# Minibinder design against human centromere protein M

The target was human centromere protein M.

Target sequence: MSVLRPLDKLPGLNTATILLVGTEDALLQQLADSMLKEDCASELKVHLAKSLPLPSSVNRPRIDLIVFVVNLHSKYSLQNTEESLRHVDASFFLGKVCFLATGAGRESHCSIHRHTVVKLAHTYQSPLLYCDLEVEGFRATMAQRLVRVLQICAGHVPGVSALNLLSLLRSSEGPSLEDL

Starting binder sequence: GKEIEFSKIYLRILVRAFKEYGGDEDVDELIDEEDEEEDVRVDFEKFIRFQSKLQILLEEEERNQ

The predicted pose of the binder on its target:
């Protein structure tokens, strides 16, 4: 069972760690840079990976949230995500996984990949967000949103847990992920 | 009672985690494998009880690390 697990032992109480997974190396780095610019109380740590499983490192970081960045115009990006999901420990699927689809602003073939990503998010009962990550303003707004979600997943928001947030997001009475 | 619709794949993931982390109840009834639909409807109160037990198991696992 070579799956990604939250293996870190007693991280700093104020640390919140996100793993960004995707084949779009430059977009991942730009999103990470935008998140690290955010002024927040938590100590943010951002890890990047092209795919899962992670390399055989003996010192795996604790991960509070995994975000799969999927390019809607790339079959390879989608296939990479589908394969990587097989290496995620079940505990992450209790509100600690999120899908971020990029490339929606180019309309040819988008509907084919959008439908597939919607189905993927439903299959894993995980939130799906859309953002044109190549546009700095949209990327900055998404970075702010992801920092807030990450703080919830890391237990830094009193009274709210990742599982409670997920339940609320699926309720007709709860906020949408975009309202965070 | 009230029912909620879930992906079968998602419920299988949760049931596997429950068993892996030491859950001692038979939770296989949450999934009707003879129904070939991709989604299943689950009693809300039954799911909430299962979810609460799973949360406890995960919290215990984190404390033991």
């Amino acid at each position: 069972m070579s799956v990604l697990r939250p293996l870190d032992k007693l991280p700093g109480l104020n640390t919140a760690t996100i793993l960004l997974v995707g084949t779009e190396d430059a977009l991942l780095q730009q999103l990470a840079d935008s998140m690290l610019k955010e002024d927040c109380a938590s100590e943010l740590k951002v890890h990047l990976a092209k795919s899962l499983p992670l390399p055989s490192s003996v010192n795996r970081p604790r991960i509070d949230l995994i975000v799969f960045v999927v390019n809607l115009h790339s079959k390879y990006s989608l296939q990479n995500t589908e394969e990587s999901l097989r290496h995620v420990d079940a505990s992450f699927f209790l509100g600690k996984v999120c899908f971020l689809a990029t490339g929606a602003g180019r309309e040819s073939h988008c509907s084919i990949h959008r439908h597939t990503v919607v189905k993927l998010a439903h299959t894993y009962q995980s939130p799906l967000l859309y953002c044109d990550l190549e546009v700095e303003g949209f990327r900055a707004t998404m970075a702010q949103r992801l920092v807030r979600v990450l703080q919830i997943c890391a237990g830094h928001v009193p009274g709210v847990s990742a599982l409670n947030l997920l339940s609320l997001l699926r309720s007709s009475e709860g906020p949408s992920l975009e309202d965070l | 009672g009230k029912e909620i619709e879930f992906s079968k794949i998602y419920l299988r993931i949760l049931v596997r985690a429950f068993k892996e982390y030491g859950g001692d109840e038979d939770v296989d009834e949450l999934i009707d494998e003879e129904d070939e639909e991709e989604d299943v409807r689950v009693d809300f109160e039954k799911f909430i009880r299962f979810q609460s037990k799973l949360q406890i198991l995960l919290e215990e696992e984190e404390r033991n690390q």

All structures and binding outcomes here were predicted by computation, and none was measured in an experiment.

## Step 1: I13Y/Q51Y/Q65S

I13Y/Q51Y/Q65S ranked as poorly as the starting design, which remained the running best. The swaps put a tyrosine in each binder helix and shortened the last side chain. Neither version could be placed reliably on the target, so there were no contacts to compare.

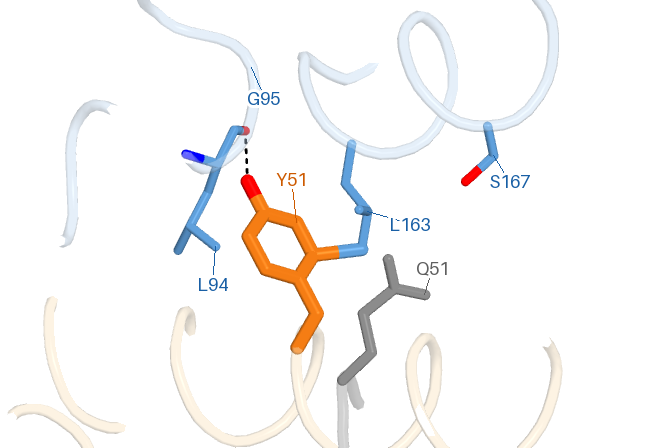
Q51Y near target L94, L163 and S167, with the old side chain in gray, the new one in orange and target residues in blue. Dashes in these pictures mark polar contacts in a single prediction; a bond that most other predictions lack is treated as absent in the text.

## Step 2: S7P/Q51R/S52A

With S7P/Q51R/S52A, the ranking hardly moved. A rigid proline in the binder's first strand, plus a positive charge and an alanine in its second helix, left the binding mode unresolved. The swaps were dropped.

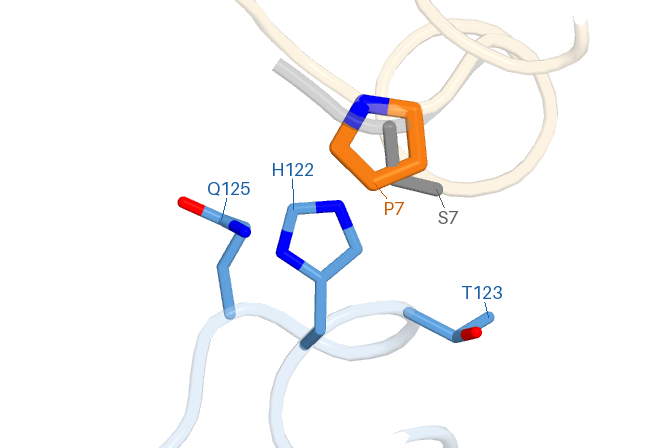
S7P beside target H122, T123 and Q125.

## Step 3: S7T/I9Q/E20Y

S7T/I9Q/E20Y ranked just as low as the start and was set aside. It added a methyl group in the first strand, while the first helix lost a hydrophobic side chain and a negative charge. No dependable interface emerged.

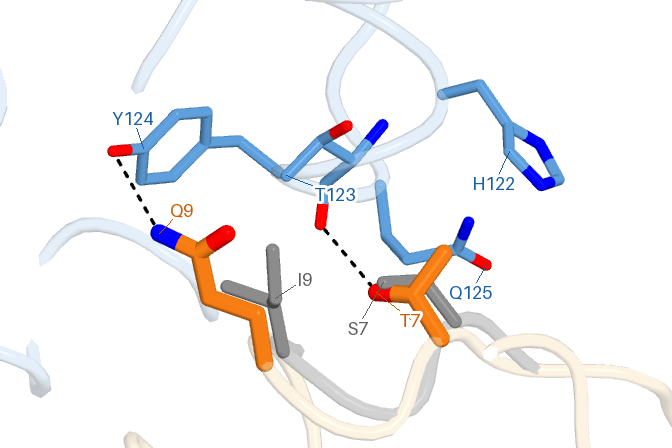
S7T and I9Q with target H122, T123, Y124 and Q125.

## Step 4: Y10H/A17Y/D39Q

The ranking stayed equally poor after Y10H/A17Y/D39Q. Rearranging the aromatic side chains of the first helix and neutralizing an acid in the second strand did not settle the binder on the target, so the start was retained.

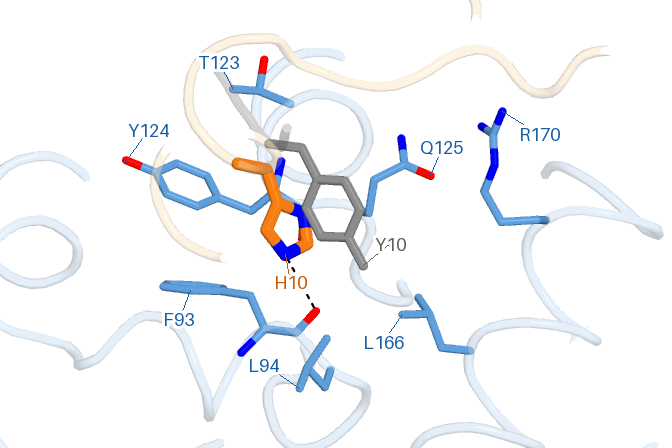
Y10H among target residues including F93, Y124 and Q125.

## Step 5: I9H/I13Q/Y21S

I9H/I13Q/Y21S ranked no higher or lower than the start and was not kept. These swaps made the first helix more polar, and the binder's placement remained uncertain.

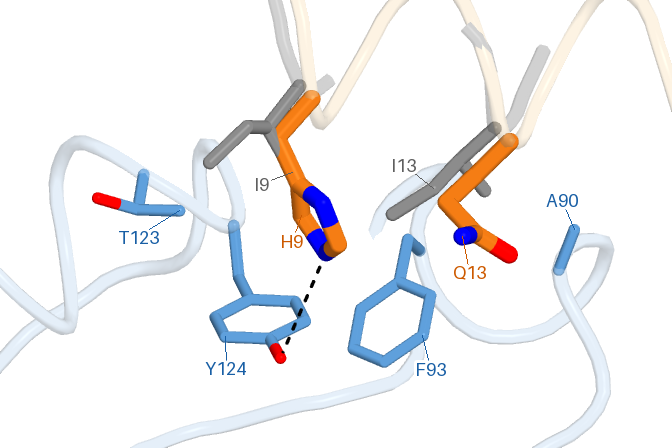
I13Q and I9H near target A90, F93, T123 and Y124.

## Step 6: F6Y

F6Y improved the modelled interface and became the running best. The binder now had a credible placement, with Y6 in its first strand resting against target Q125. Tyrosine keeps the ring and adds a hydroxyl, which may suit a polar neighbour such as glutamine. No hydrogen bond from Y6 was seen, however, so the contact only partly explained the gain.

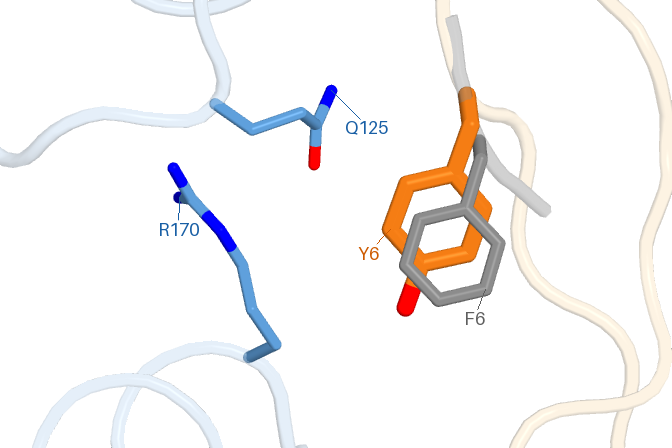
F6Y next to target Q125 and R170.

## Step 7: S7P/I13L/Q51L

S7P/I13L/Q51L ranked worse than the running best and was discarded. Binder S7 had hydrogen-bonded to the backbone of target T123, binder I13 had nestled against target A90, F93 and Y124, and binder Q51 had met target L163. Afterwards the placement was unreliable. Proline lacks serine's hydroxyl and leucine lacks glutamine's amide, but this step could not single out a cause.

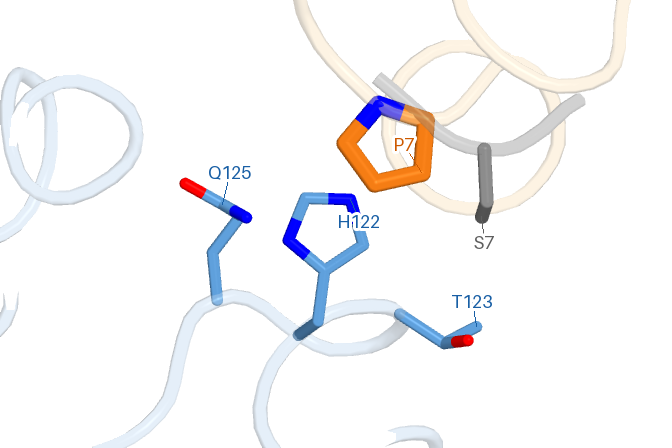
S7P alongside target H122, T123 and Q125.

## Step 8: E5Q/I9N/L14H

After E5Q/I9N/L14H, the modelled interface deteriorated sharply, and the running best stood. Binder E5 had only grazed target H122 and Q125, whereas I9 and L14 in the first helix had leaned on target T123 and L94, respectively. Making those hydrophobic side chains polar plausibly explained why the binder no longer docked convincingly, though neither swap was tested alone.

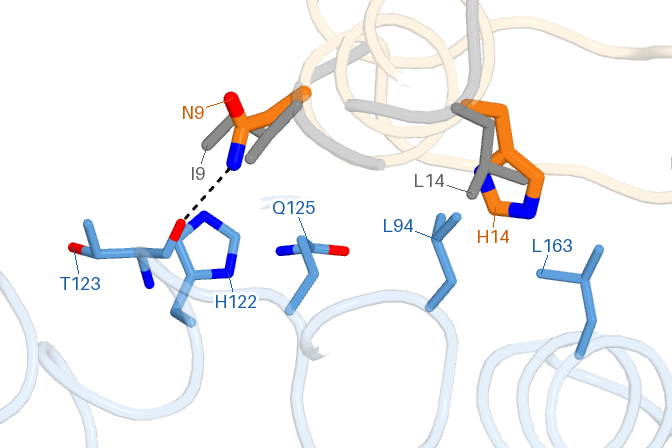
I9N and L14H near target L94 and T123, with the old binder laid onto the new pose.

## Step 9: Y6F/A17L/F44I

Y6F/A17L/F44I ranked far lower and was rejected. Binder Y6 had lain against target Q125, while binder A17 had brushed target A90 and binder F44 had skimmed target S167 and S171. The variant had no well-defined position. Undoing step 6 was a likely contributor, although the other swaps may also have mattered.

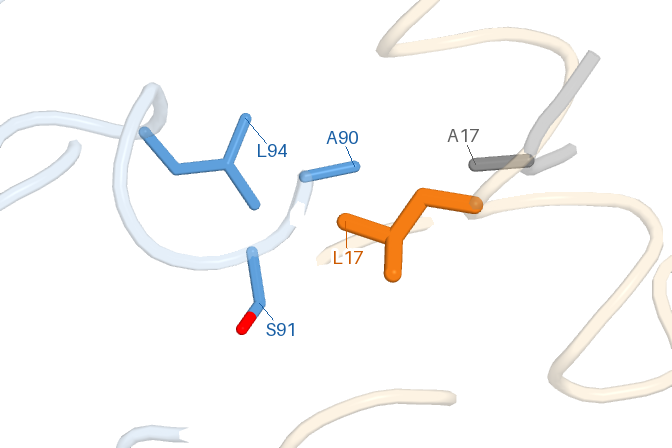
A17L near target A90, S91 and L94.

## Step 10: S7P/I13L/L58V

S7P/I13L/L58V ranked higher, and all three swaps entered the running best. Binder P7 gave up serine's hydrogen bond but lay against target H122 and Q125 as well as T123. Binder L13 kept contact with target F93 and Y124 but not A90, and binder V58 still met target S91. Elsewhere, binder Y21 gained a hydrogen bond to target D89 and contact with target S91, although binder E20 came near the like charge of D89.

Only the third swap differed from step 7. This suggested that Q51L had hurt there, that L58V helped here, or both.

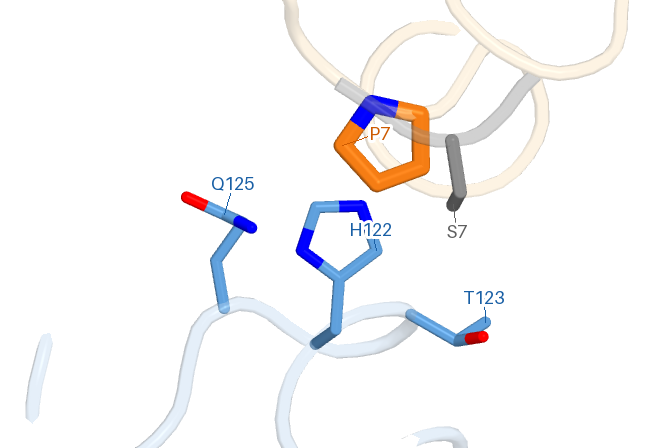
S7P with target H122, T123 and Q125.

## Step 11: P7N/Y10L/I48Y

The design ranked much worse with P7N/Y10L/I48Y, which was not carried forward. Binder Y10 had hydrogen-bonded to the backbone of target F93 and fitted against target F93, Y124 and Q125. Leucine offers neither the hydroxyl nor the ring, a possible reason the docking became uncertain. The binder also lost the P7 ring beside target T123 and gained bulk where I48 had lightly touched target S167.

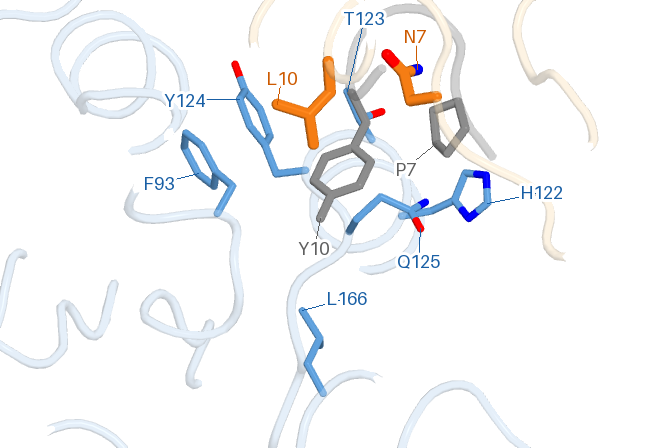
Y10L and P7N near target F93, T123, Y124 and Q125.

## Step 12: Y21V

Y21V alone made the modelled interface deteriorate severely, so tyrosine stayed. From the first helix, Y21 had hydrogen-bonded to target D89 and pressed against target S91. With valine, no trustworthy placement remained. A short, nonpolar side chain cannot donate that bond, suggesting that tyrosine's reach, its hydroxyl or both mattered at this polar patch.

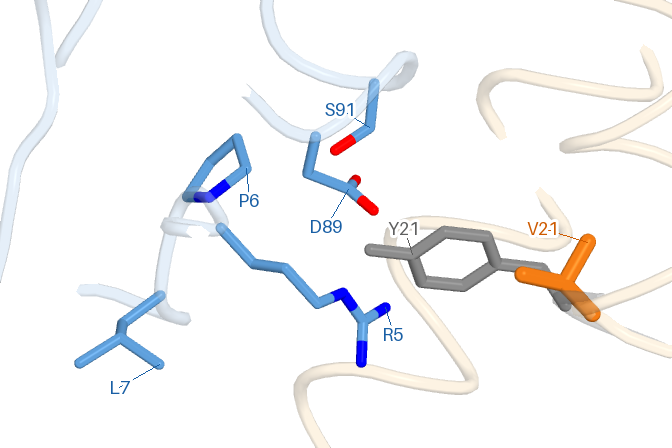
Y21V near target residues including D89 and S91.

## Step 13: E5Y/I48T/Q51F

E5Y/I48T/Q51F ranked lower, leaving the running best unchanged. Binder E5 had made a backbone hydrogen bond with target R170, but Y5 found no lasting contact. Binder T48 hydrogen-bonded to R170, where I48 had only grazed target S167. Binder F51 kept target L94 as a neighbour and exchanged target L163 for L166.

The binder shifted and picked up other contacts, including a hydrogen bond from its Y6 to the backbone of target R170. However, binder Y10 lost its bond to target F93 and its packing against F93 and Y124, which may have outweighed the gains.

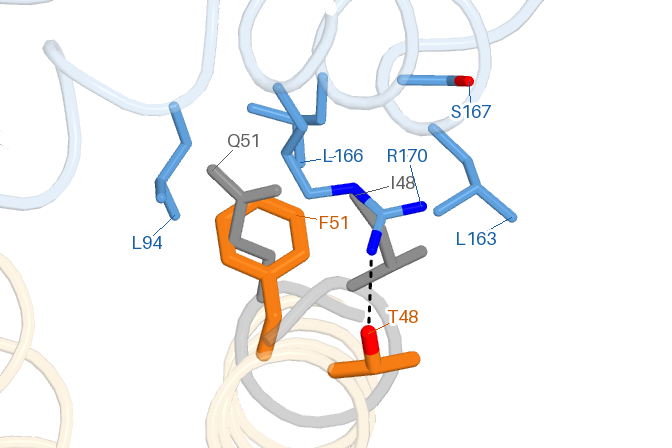
Q51F and I48T with target L94, L163, L166, S167 and R170.

## Step 14: Y6D/I9S/Q65F

Y6D/I9S/Q65F ranked far worse and was dropped. Binder Y6 and I9 had covered target Q125 and T123, respectively, while the binder's terminal Q65 had no persistent partner. The variant could not be positioned with confidence, perhaps because small, polar aspartate and serine could not replace that packing.

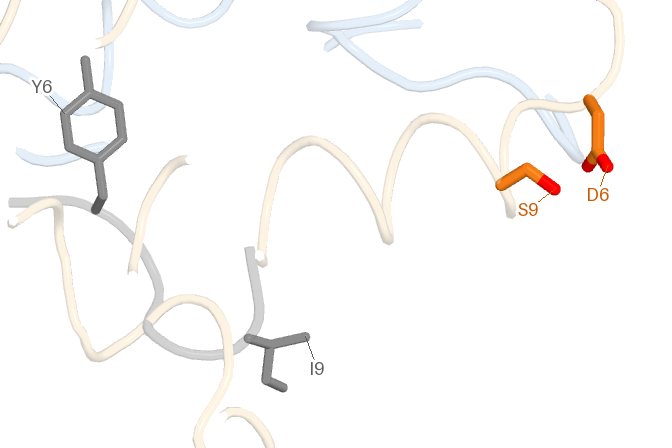
Y6D and I9S, with the old binder laid onto the new pose and no target residue close enough to draw.

## Step 15: I4V/D39E/S52Q

The modelled interface improved with I4V/D39E/S52Q, giving a new running best. Binder E39, in the second strand, hydrogen-bonded to target H122 just as D39 had. Binder V4 and Q52 made only glancing contact with target R170 and L163, respectively, like their predecessors. Glutamate's extra length might have eased the hydrogen bond, but the unchanged contacts did not explain the gain.

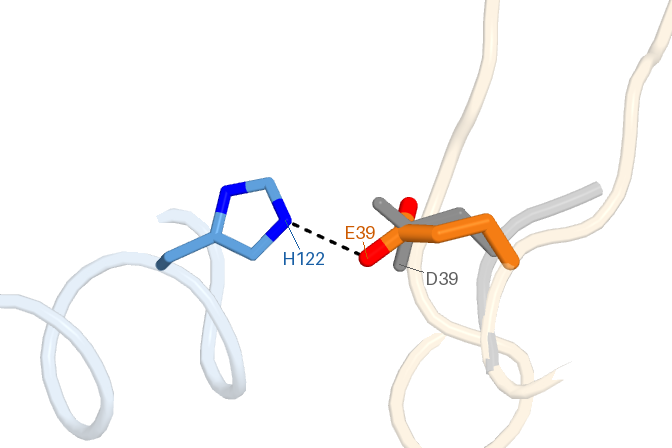
D39E beside target H122.

## Step 16: L14Y/Q52W/E62I

L14Y/Q52W/E62I ranked much lower and was set aside. Binder L14 had sat against target L94 and binder E62 against target L7, with binder Q52 just reaching target L163. The new placement was doubtful. Large aromatic rings may have crowded the target leucines, though a cost from E62I could not be excluded.

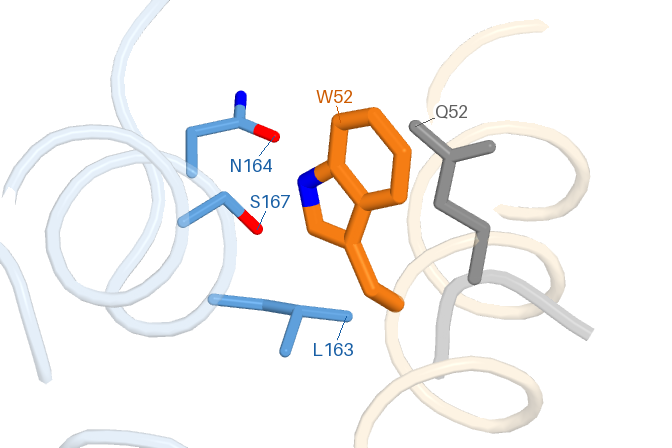
Q52W near target L163, N164 and S167.

## Step 17: Q52R

Q52R left the ranking about level and was not adopted. Arginine, like glutamine, only skimmed target L163. Binder Q55 and E61 gained contacts with target L163 and L7, respectively, and binder E62 formed a salt bridge with target R62, all without a clear predicted benefit. Position 52 appeared to tolerate a long, flexible, polar side chain.

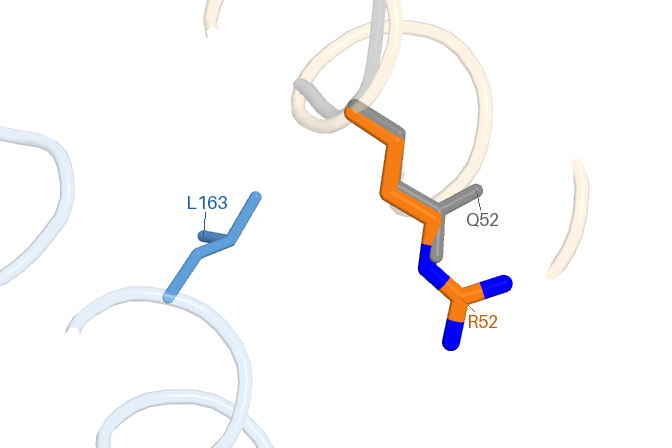
Q52R beside target L163.

## Step 18: Q52W/V58Q/Q65M

With Q52W/V58Q/Q65M, the modelled interface deteriorated greatly, and the running best was retained. Binder V58 had rested on target S91, while binder Q52 had grazed target L163 and binder Q65 had brushed target L7 and D8. No reliable docking survived. Both variants carrying Q52W fared badly, which cast suspicion on tryptophan without isolating it.

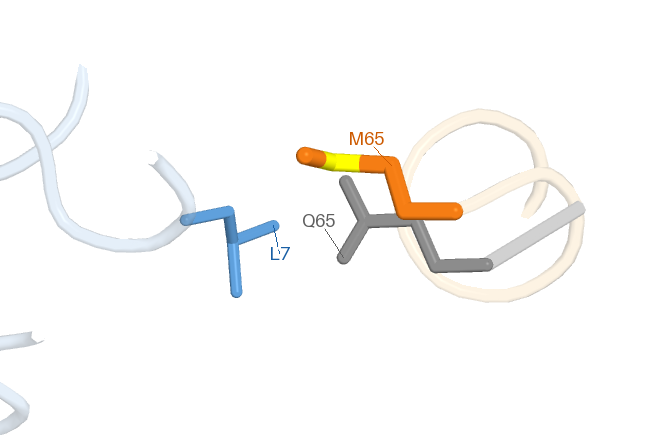
Q65M near target L7, with the old binder laid onto the new pose.

## The final design

The best design overall came from step 15. It carried I4V/F6Y/S7P/I13L/D39E/S52Q/L58V and ranked far better than the start, with moderate confidence in its predicted interface.

Final binder sequence: GKEVEYPKIYLRLLVRAFKEYGGDEDVDELIDEEDEEEEVRVDFEKFIRFQQKLQILVEEEERNQ

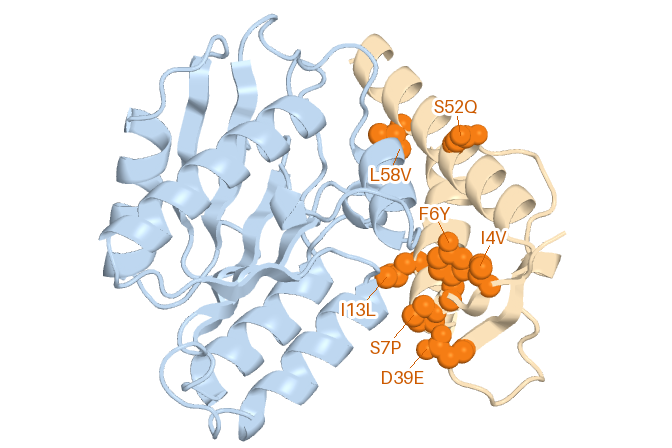
The whole final complex, with the target in pale blue, the binder in pale orange and side chains that differ from the start as orange spheres.

## What the predictions favored

The predictions favored binder tyrosines where packing met polar groups: Y6 against target Q125 and R170, Y21 hydrogen-bonded to target D89 and S91, and Y10 bonded to the target F93 backbone beside Y124 and Q125. Single swaps supported Y6 and Y21, while the case for Y10 rested on combined swaps.

Around these, the preferred design had nonpolar side chains of modest size: binder P7 and I9 at target T123, binder L13 at target Y124, binder L14 and L54 at target L94, and binder V58 at target S91. Polar residues completed the interface, with binder Q51 and Q55 against target L94, binder E39 bonded to target H122, binder E62 on target L7, and a backbone hydrogen bond between binder E5 and target R170.

The predictions argued against replacing the three tyrosines. Less certainly, because the swaps came in groups, they disfavored small polar residues at binder position 9, aromatic rings at 14, leucine or phenylalanine at 51, and tryptophan at 52.